The target is a helix-turn-helix domain-containing protein from Flavobacterium.

Target sequence: MMESLTPLSNFFSAIEKDYRISITHIGIYAALLQFRMDKGLINPIQVFSFEIMYLAKISAPTTYLKCVKELSEYGYIKYEPSFKRNKGSKVYFIDPEN

Starting antibody Fv, with VH and VL each numbered sequentially: VH: EVQLVQSGAEVKKPGESLKISCKGSGYTFTIGFIHWVRQAPGQRLEWMGSINTFTEAPAYNQKFKDRFVFSLDTSVSTAYLQISSLKAEDTAVYYCARQVKLYLGYWGQGTTVTVSS VL: DIQMTQSPSSVSASVGDRVTITCSASQGILKAVNWYQQKPGKAPKLLIYHATDLQSGVPSRFSGSGSGTDFTLTISSLQPEDFATYYCQYFSYPPYTFGGGTKLEIK

Backbone model:
């Protein structure tokens, strides 16, 4: 269905003029969306960094952590890090206004 | 219609504290950012910082990291600016503004703060 | 931090004049500039975003141009209601710095 592409299209529209967003941020956001789709469109999703890094082709954990935190800081997701070794971090998806 | 309504003018003495409110209506308050902007009499606009209304995380201009605290009460769609240990130089109009995309699209009416002995 | 330098600091012009106001960034910022109008005793109002894009409801006599470090706000035919102070603002990485303002006086 064309509706399955809407979240990615909305993201590209939202970042169009945001010069802070890099290819790494885009890769992470796309990977998060794919993971969410695989889990039945739940919100929030719970993820370990390695799960998203694998999908986004990111090899450095420091790069992943920096960029996922920036996506949250810039208002594209809400990132809640986990303090528990056996639980993934939570990522909340936000629909931007317009 | 989107509106930001700020609390009324304040006259304070040095050393006191105050808390300015900024109530949003006509939009989903918990999506986006509220910014605080200061304008001393006859001076330019100064960006003080912002607060993400979804994550509740503030970000401060380094100039305003001391004595200025941003907070939220999302149950009443309200952002707050708290200023402690007031100084005469804090005399200014304080605006809240709602970010739209990458600009400040909606502004409160401003809160005039006068700090005098 | 990005510094935004506006010029002139003030300008006096007649109704019908073409007015240009400039804003210079301390380094290249692509098109990450917004323009605001502020009338005495009032909150600022967005005119232009992304250097060139006119906000809905803003008269077409207002236009913006520039990229990189040098940006211009133009009023093609000045109206009496355009008496105000105009501010540019950098808006990409915080801090989101305002320019010093340009006070426009109408004769």
């Amino acid at each position: 269905m064309m509706e399955s592409l809407t979240p990615l299209s909305n993201f590209f529209s939202a970042i169009e003029k945001d010069y802070r967003i890099s290819i790494t941020h885009i890769g992470i956001y796309a990977a998060l969306l794919q993971f969410r789709m695989d889990k039945g469109l739940i919100n929030p999703i719970q993820v370990f960094s390695f799960e998203i890094m694998y999908l986004a082709k990111i090899s450095a954990p420091t790069t992943y952590l920096k960029c996922v935190k920036e996506l949250s800081e810039y208002g594209y997701i809400k990132y809640e890090p986990s303090f528990k070794r056996n639980k993934g971090s939570k990522v909340y998806f936000i629909d931007p206004e317009n | 219609e989107v509106q930001l309504v700020q609390s009324g003018a304040e006259v304070k003495k040095p050393g006191e504290s105050l808390k300015i409110s900024c109530k949003g209506s006509g939009y989903t308050f918990t999506i986006g950012f509220i910014h605080w902007v200061r304008q001393a009499p006859g001076q330019r606009l100064e960006w003080m910082g912002s607060i993400n209304t979804f994550t509740e995380a503030p970000a401060y201009n380094q100039k305003f990291k001391d004595r200025f605290v941003f907070s939220l009460d999302t149950s009443v769609s309200t952002a707050y600016l708290q200023i402690s240990s007031l100084k005469a130089e804090d005399t200014a109009v304080y605006y809240c503004a709602r970010q739209v995309k990458l600009y400040l699209g909606y502004w409160g009416q401003g809160t005039t703060v006068t700090v005098s002995s | 931090d990005i510094q935004m330098t506006q010029s002139p600091s003030s300008v006096s012009a007649s109704v019908g004049d073409r007015v240009t106001i400039t804003c210079s960034a301390s380094q290249g910022i692509l098109k990450a500039v917004n323009w605001y109008q502020q009338k005495p005793g009032k909150a600022p109002k967005l005119l232009i975003y992304h250097a060139t894009d006119l906000q809905s409801g803003v008269p077409s006599r207002f236009s913006g141009s520039g990229s990189g470090t040098d940006f211009t706000l133009t009023i093609s035919s000045l109206q009496p209601e355009d008496f105000a102070t105009y501010y540019c603002q950098y808006f990409s990485y915080p801090p989101y710095t305002f320019g010093g303002g340009t006070k426009l006086e109408i004769k």

All structures and outcomes described here come from computational prediction, and none was measured.

The first variant, VH F54->R in CDR-H2, ranks far lower than the starting design, which serves as the reference until a variant outranks it. VH F54 lies against target K78, Y92 and I94, whereas the arginine variant cannot be placed on the target with confidence. Exchanging a hydrophobic ring for a positive charge beside a target lysine probably costs packing and adds repulsion.

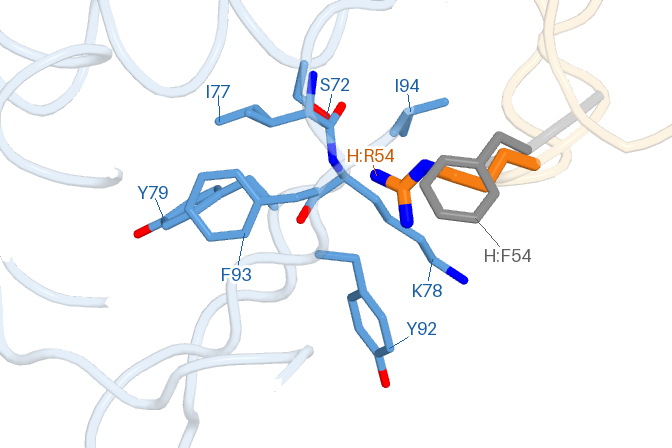
VH F54->R laid onto the reference pose near target K78, Y92 and I94, with the old side chain gray, the new one orange and target residues blue. In every panel, a dashed line is a polar contact in that particular model; the text goes by what most predictions agree on, which may be fewer bonds.

VH T55->Y, at the next position in CDR-H2, is predicted to impair binding severely. The threonine rests against target K78, and with tyrosine the model finds no reliable arrangement of the complex. The space beside this target strand may be too tight for a large ring.

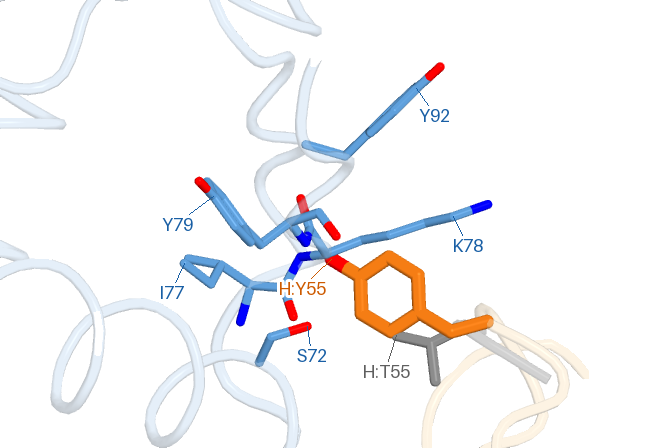
VH T55->Y superimposed on the reference pose, with target I77, K78 and Y79.

With VL L30->F in CDR-L1, predicted affinity is essentially unchanged. Leucine and phenylalanine both contact Y19 in a target loop, so a larger, aromatic hydrophobe appears to add nothing here. The reference keeps its leucine.

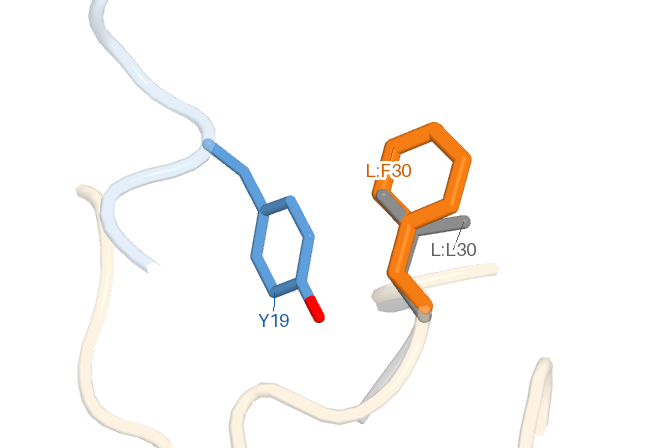
VL L30->F beside target Y19.

The modelled interaction gets much weaker with VH F54->I. The ring's contacts with target K78, Y92 and I94 give way to an uncertain binding geometry. Because isoleucine is also nonpolar, hydrophobicity alone seems insufficient at this position, and the reach or flat face of the ring probably matters.

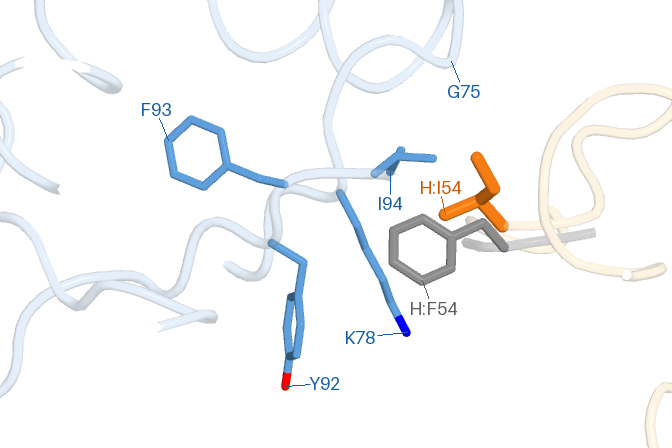
VH F54->I among target G75, K78, Y92, F93 and I94.

VH R98->E, at the base of CDR-H3, gives a far lower predicted affinity. The arginine has no persistent contact with the target, yet reversing its charge leaves the complex poorly defined. Direct contacts do not explain this. An arginine at this position often supports the conformation of CDR-H3, so the effect may arise within the antibody.

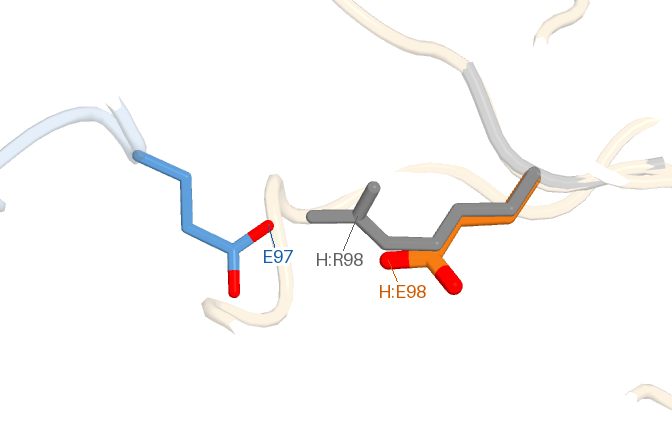
VH R98->E laid onto the reference pose, with target E97.

The variant VH F54->Q ranks far below the reference. Where phenylalanine covers target K78, Y92 and I94, glutamine yields no dependable placement. A flexible, polar amide is presumably a poor match for this largely nonpolar surface, even though it carries no charge.

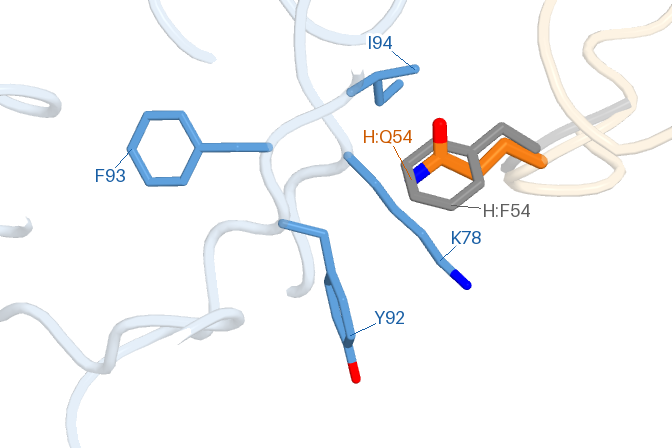
VH F54->Q overlaid on the reference pose, near target K78, Y92, F93 and I94.

VH I31->V in CDR-H1 leaves the modelled interaction about as strong as before. Isoleucine sits against target I94, while the shorter valine only grazes target N98. The contact between this position and target I94 therefore seems to contribute little. The change is not carried forward.

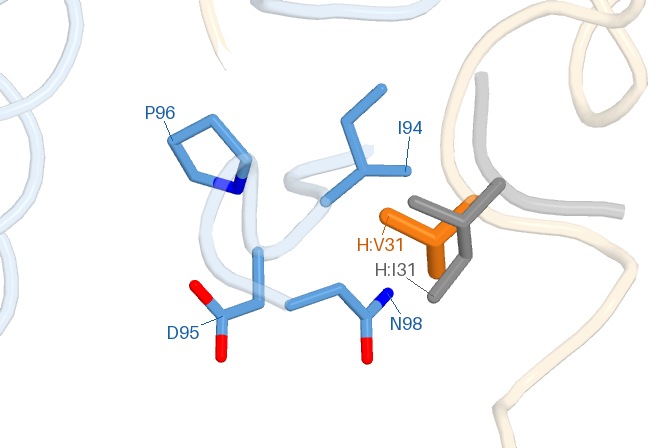
VH I31->V with target I94, D95, P96 and N98.

Also in CDR-H1, VH F33->D is predicted to impair binding greatly. Phenylalanine lies over target Y74 and G75, where a helix ends in a loop, and the aspartate variant has no well-defined position on the target. Glycine leaves the backbone open to a flat ring, whereas a short carboxylate would cover less of it and be costly to remove from water.

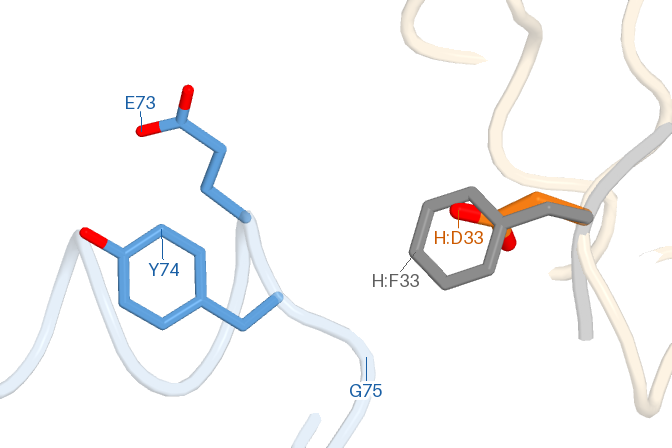
VH F33->D placed on the reference pose, beside target E73, Y74 and G75.

Predicted affinity is far higher with VL L30->R, and this variant becomes the reference. Arginine lies against target Y19 as leucine does, so the contacts alone do not account for the gain. Its guanidinium group could interact favorably with the tyrosine ring or suit a partly exposed site better. Either would fit the lack of benefit from phenylalanine at this position.

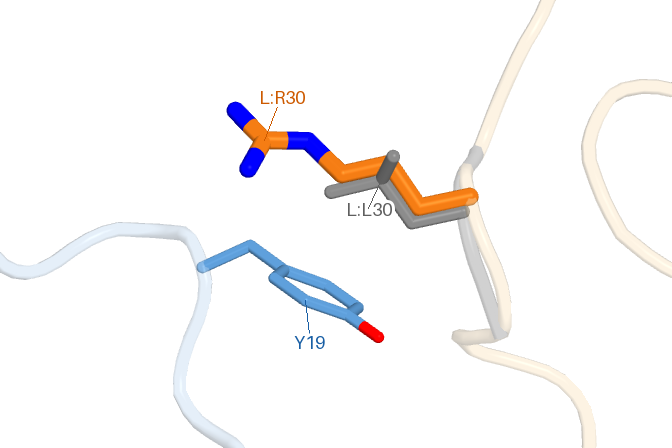
VL L30->R next to target Y19.

Added to that reference, VL P94->K in CDR-L3 is predicted to improve binding. Proline makes no lasting contact with the target, but lysine forms a salt bridge with E73 on a target helix. The long, positive side chain probably helps by reaching this acid, although removing proline may also relax the loop. The reference now carries VL R30 and K94.

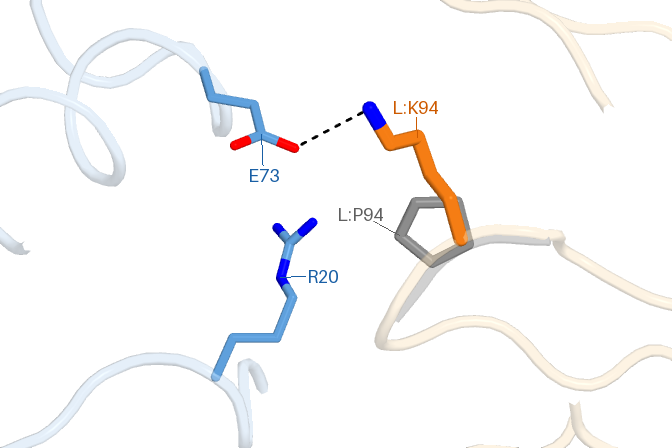
VL P94->K with target R20 and E73.

VL A32->M in CDR-L1 makes the modelled interaction much weaker. Methionine still touches target Y19, as alanine does, but the hydrogen bond from VL Y96 to target R20 is lost. The longer side chain may crowd the target tyrosine and displace the loop that bears both target residues. Alanine is retained.

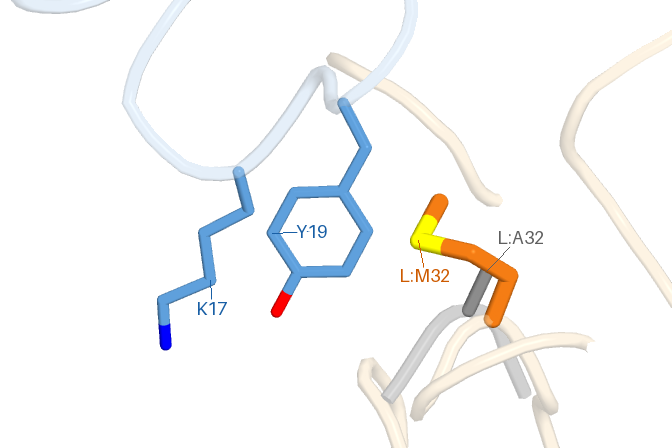
VL A32->M near target K17 and Y19.

The variant VH F54->W ranks higher than the reference. Tryptophan keeps the contacts with target K78, Y92 and I94 and extends to target I77 and F93. Elsewhere, a backbone hydrogen bond from VL S92 to target R20 disappears, but the broader coverage by the indole apparently outweighs that loss. This fits a preference for a large aromatic surface here, and VH W54 joins the two VL changes in the reference.

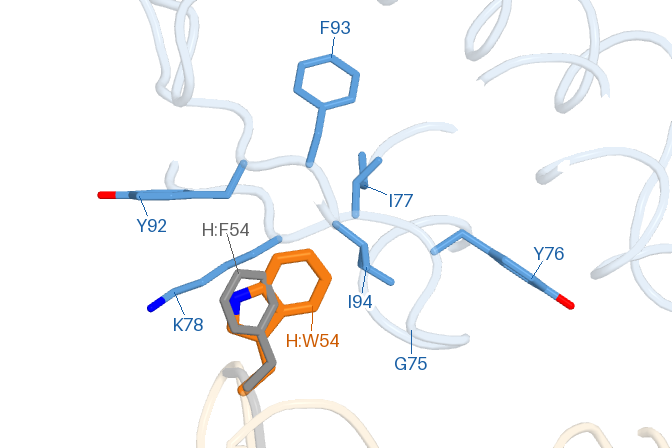
VH F54->W among target I77, K78, Y92, F93 and I94.

With VH F33->Y, predicted affinity is far lower. Tyrosine forms a hydrogen bond to the backbone of target E73, but the packing of phenylalanine against target Y74 and G75 is gone. Accommodating the hydroxyl probably moves the ring off its seat. Together with the aspartate result, this suggests that the site prefers a wholly nonpolar ring, and it shows that a new hydrogen bond need not repay lost packing.

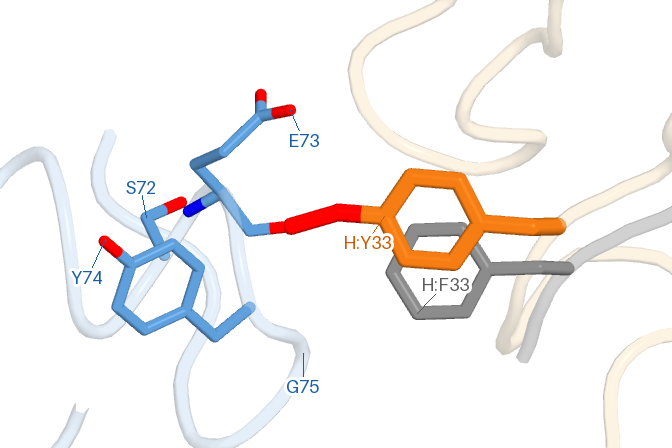
VH F33->Y beside target S72, E73, Y74 and G75.

VH L102->I in CDR-H3 is predicted to impair binding. In the current reference leucine contacts target D18. Isoleucine touches both target K17 and D18, and VL R30 gains a hydrogen bond to the backbone of target Y19. These added contacts do not explain the decline; branching closer to the backbone may suit the antibody loop less well. Leucine stays.

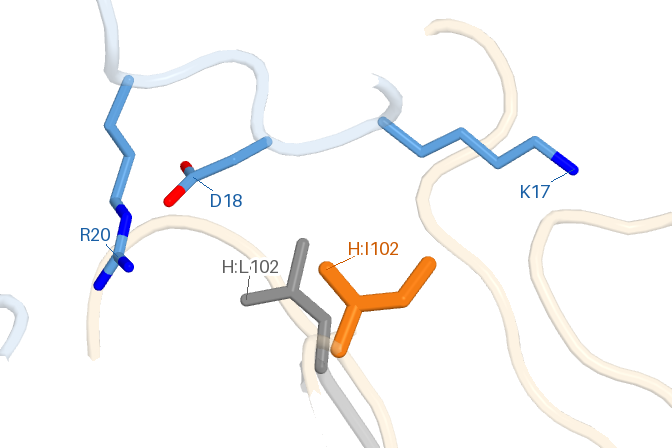
VH L102->I with target K17, D18 and R20.

The modelled interaction gets weaker with VH W54->I. Isoleucine keeps target K78 and I94 and picks up G75, but gives up target I77, Y92 and F93. New contacts appear elsewhere: VH I31 meets target E97, VH R98 forms a salt bridge with the same residue, and VH N52 hydrogen bonds to the backbone of target S72. They do not seem to replace the coverage of the indole. Isoleucine gives a defined complex in this background, possibly helped by the VL changes, but again ranks below an aromatic residue and is not kept.

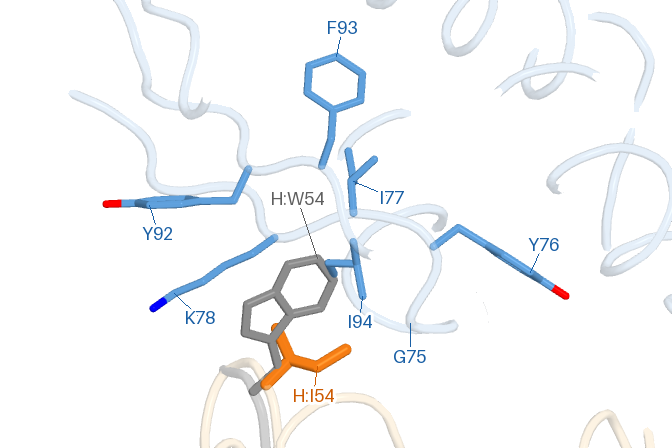
VH W54->I among target G75, I77, K78, Y92, F93 and I94.

The best design overall combines VL L30->R, VL P94->K and VH F54->W. It ranks far higher than the starting design, and its interface is predicted with confidence.

Final sequence: VH: EVQLVQSGAEVKKPGESLKISCKGSGYTFTIGFIHWVRQAPGQRLEWMGSINTWTEAPAYNQKFKDRFVFSLDTSVSTAYLQISSLKAEDTAVYYCARQVKLYLGYWGQGTTVTVSS VL: DIQMTQSPSSVSASVGDRVTITCSASQGIRKAVNWYQQKPGKAPKLLIYHATDLQSGVPSRFSGSGSGTDFTLTISSLQPEDFATYYCQYFSYKPYTFGGGTKLEIK

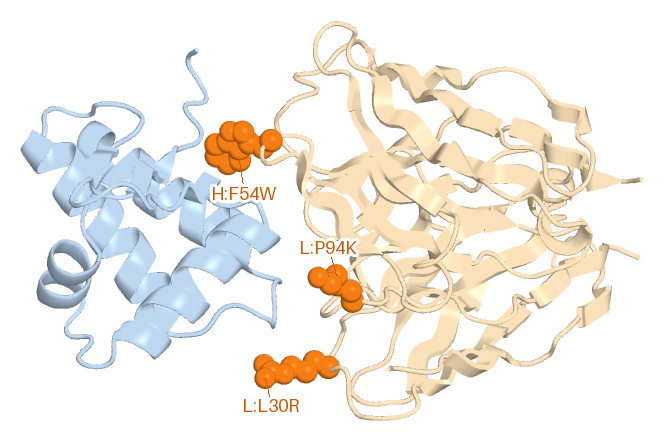
The whole final complex, with the target pale blue, the binder pale orange and the side chains that differ from the start shown as orange spheres.

The predictions favor a binder that places aromatic VH side chains on two target surfaces. VH 54 covers target I77, K78 and Y92 to I94, where tryptophan does best among the residues tried, phenylalanine is next, and isoleucine, glutamine and arginine do poorly. VH 33 favors phenylalanine over target Y74 and G75. Around these rings, the model prefers the compact threonine to tyrosine at VH 55 and leucine to isoleucine at VH 102, beside target D18, while VH 31 accepts either isoleucine or valine.

On the VL side, the predictions favor long, positive side chains at two positions: arginine at VL 30 against target Y19, and lysine at VL 94 paired with target E73. Target Y19 is further held by the small VL A32, by packing and a hydrogen bond from VL H50, and by a backbone hydrogen bond from VL K31. On either side of it, VL D53 forms a salt bridge with target K17 and VL Y93 lies against target R20. No variant tests VL 31, 50, 53 or 93, so their importance is inferred from the modelled structure alone.

The changes to avoid, according to these predictions, are removing the aromatic ring at VH 54, adding a charge or hydroxyl at VH 33, adding bulk at VH 55 or VL 32, and reversing the charge of VH R98, even though it makes no steady contact with the target in the best design.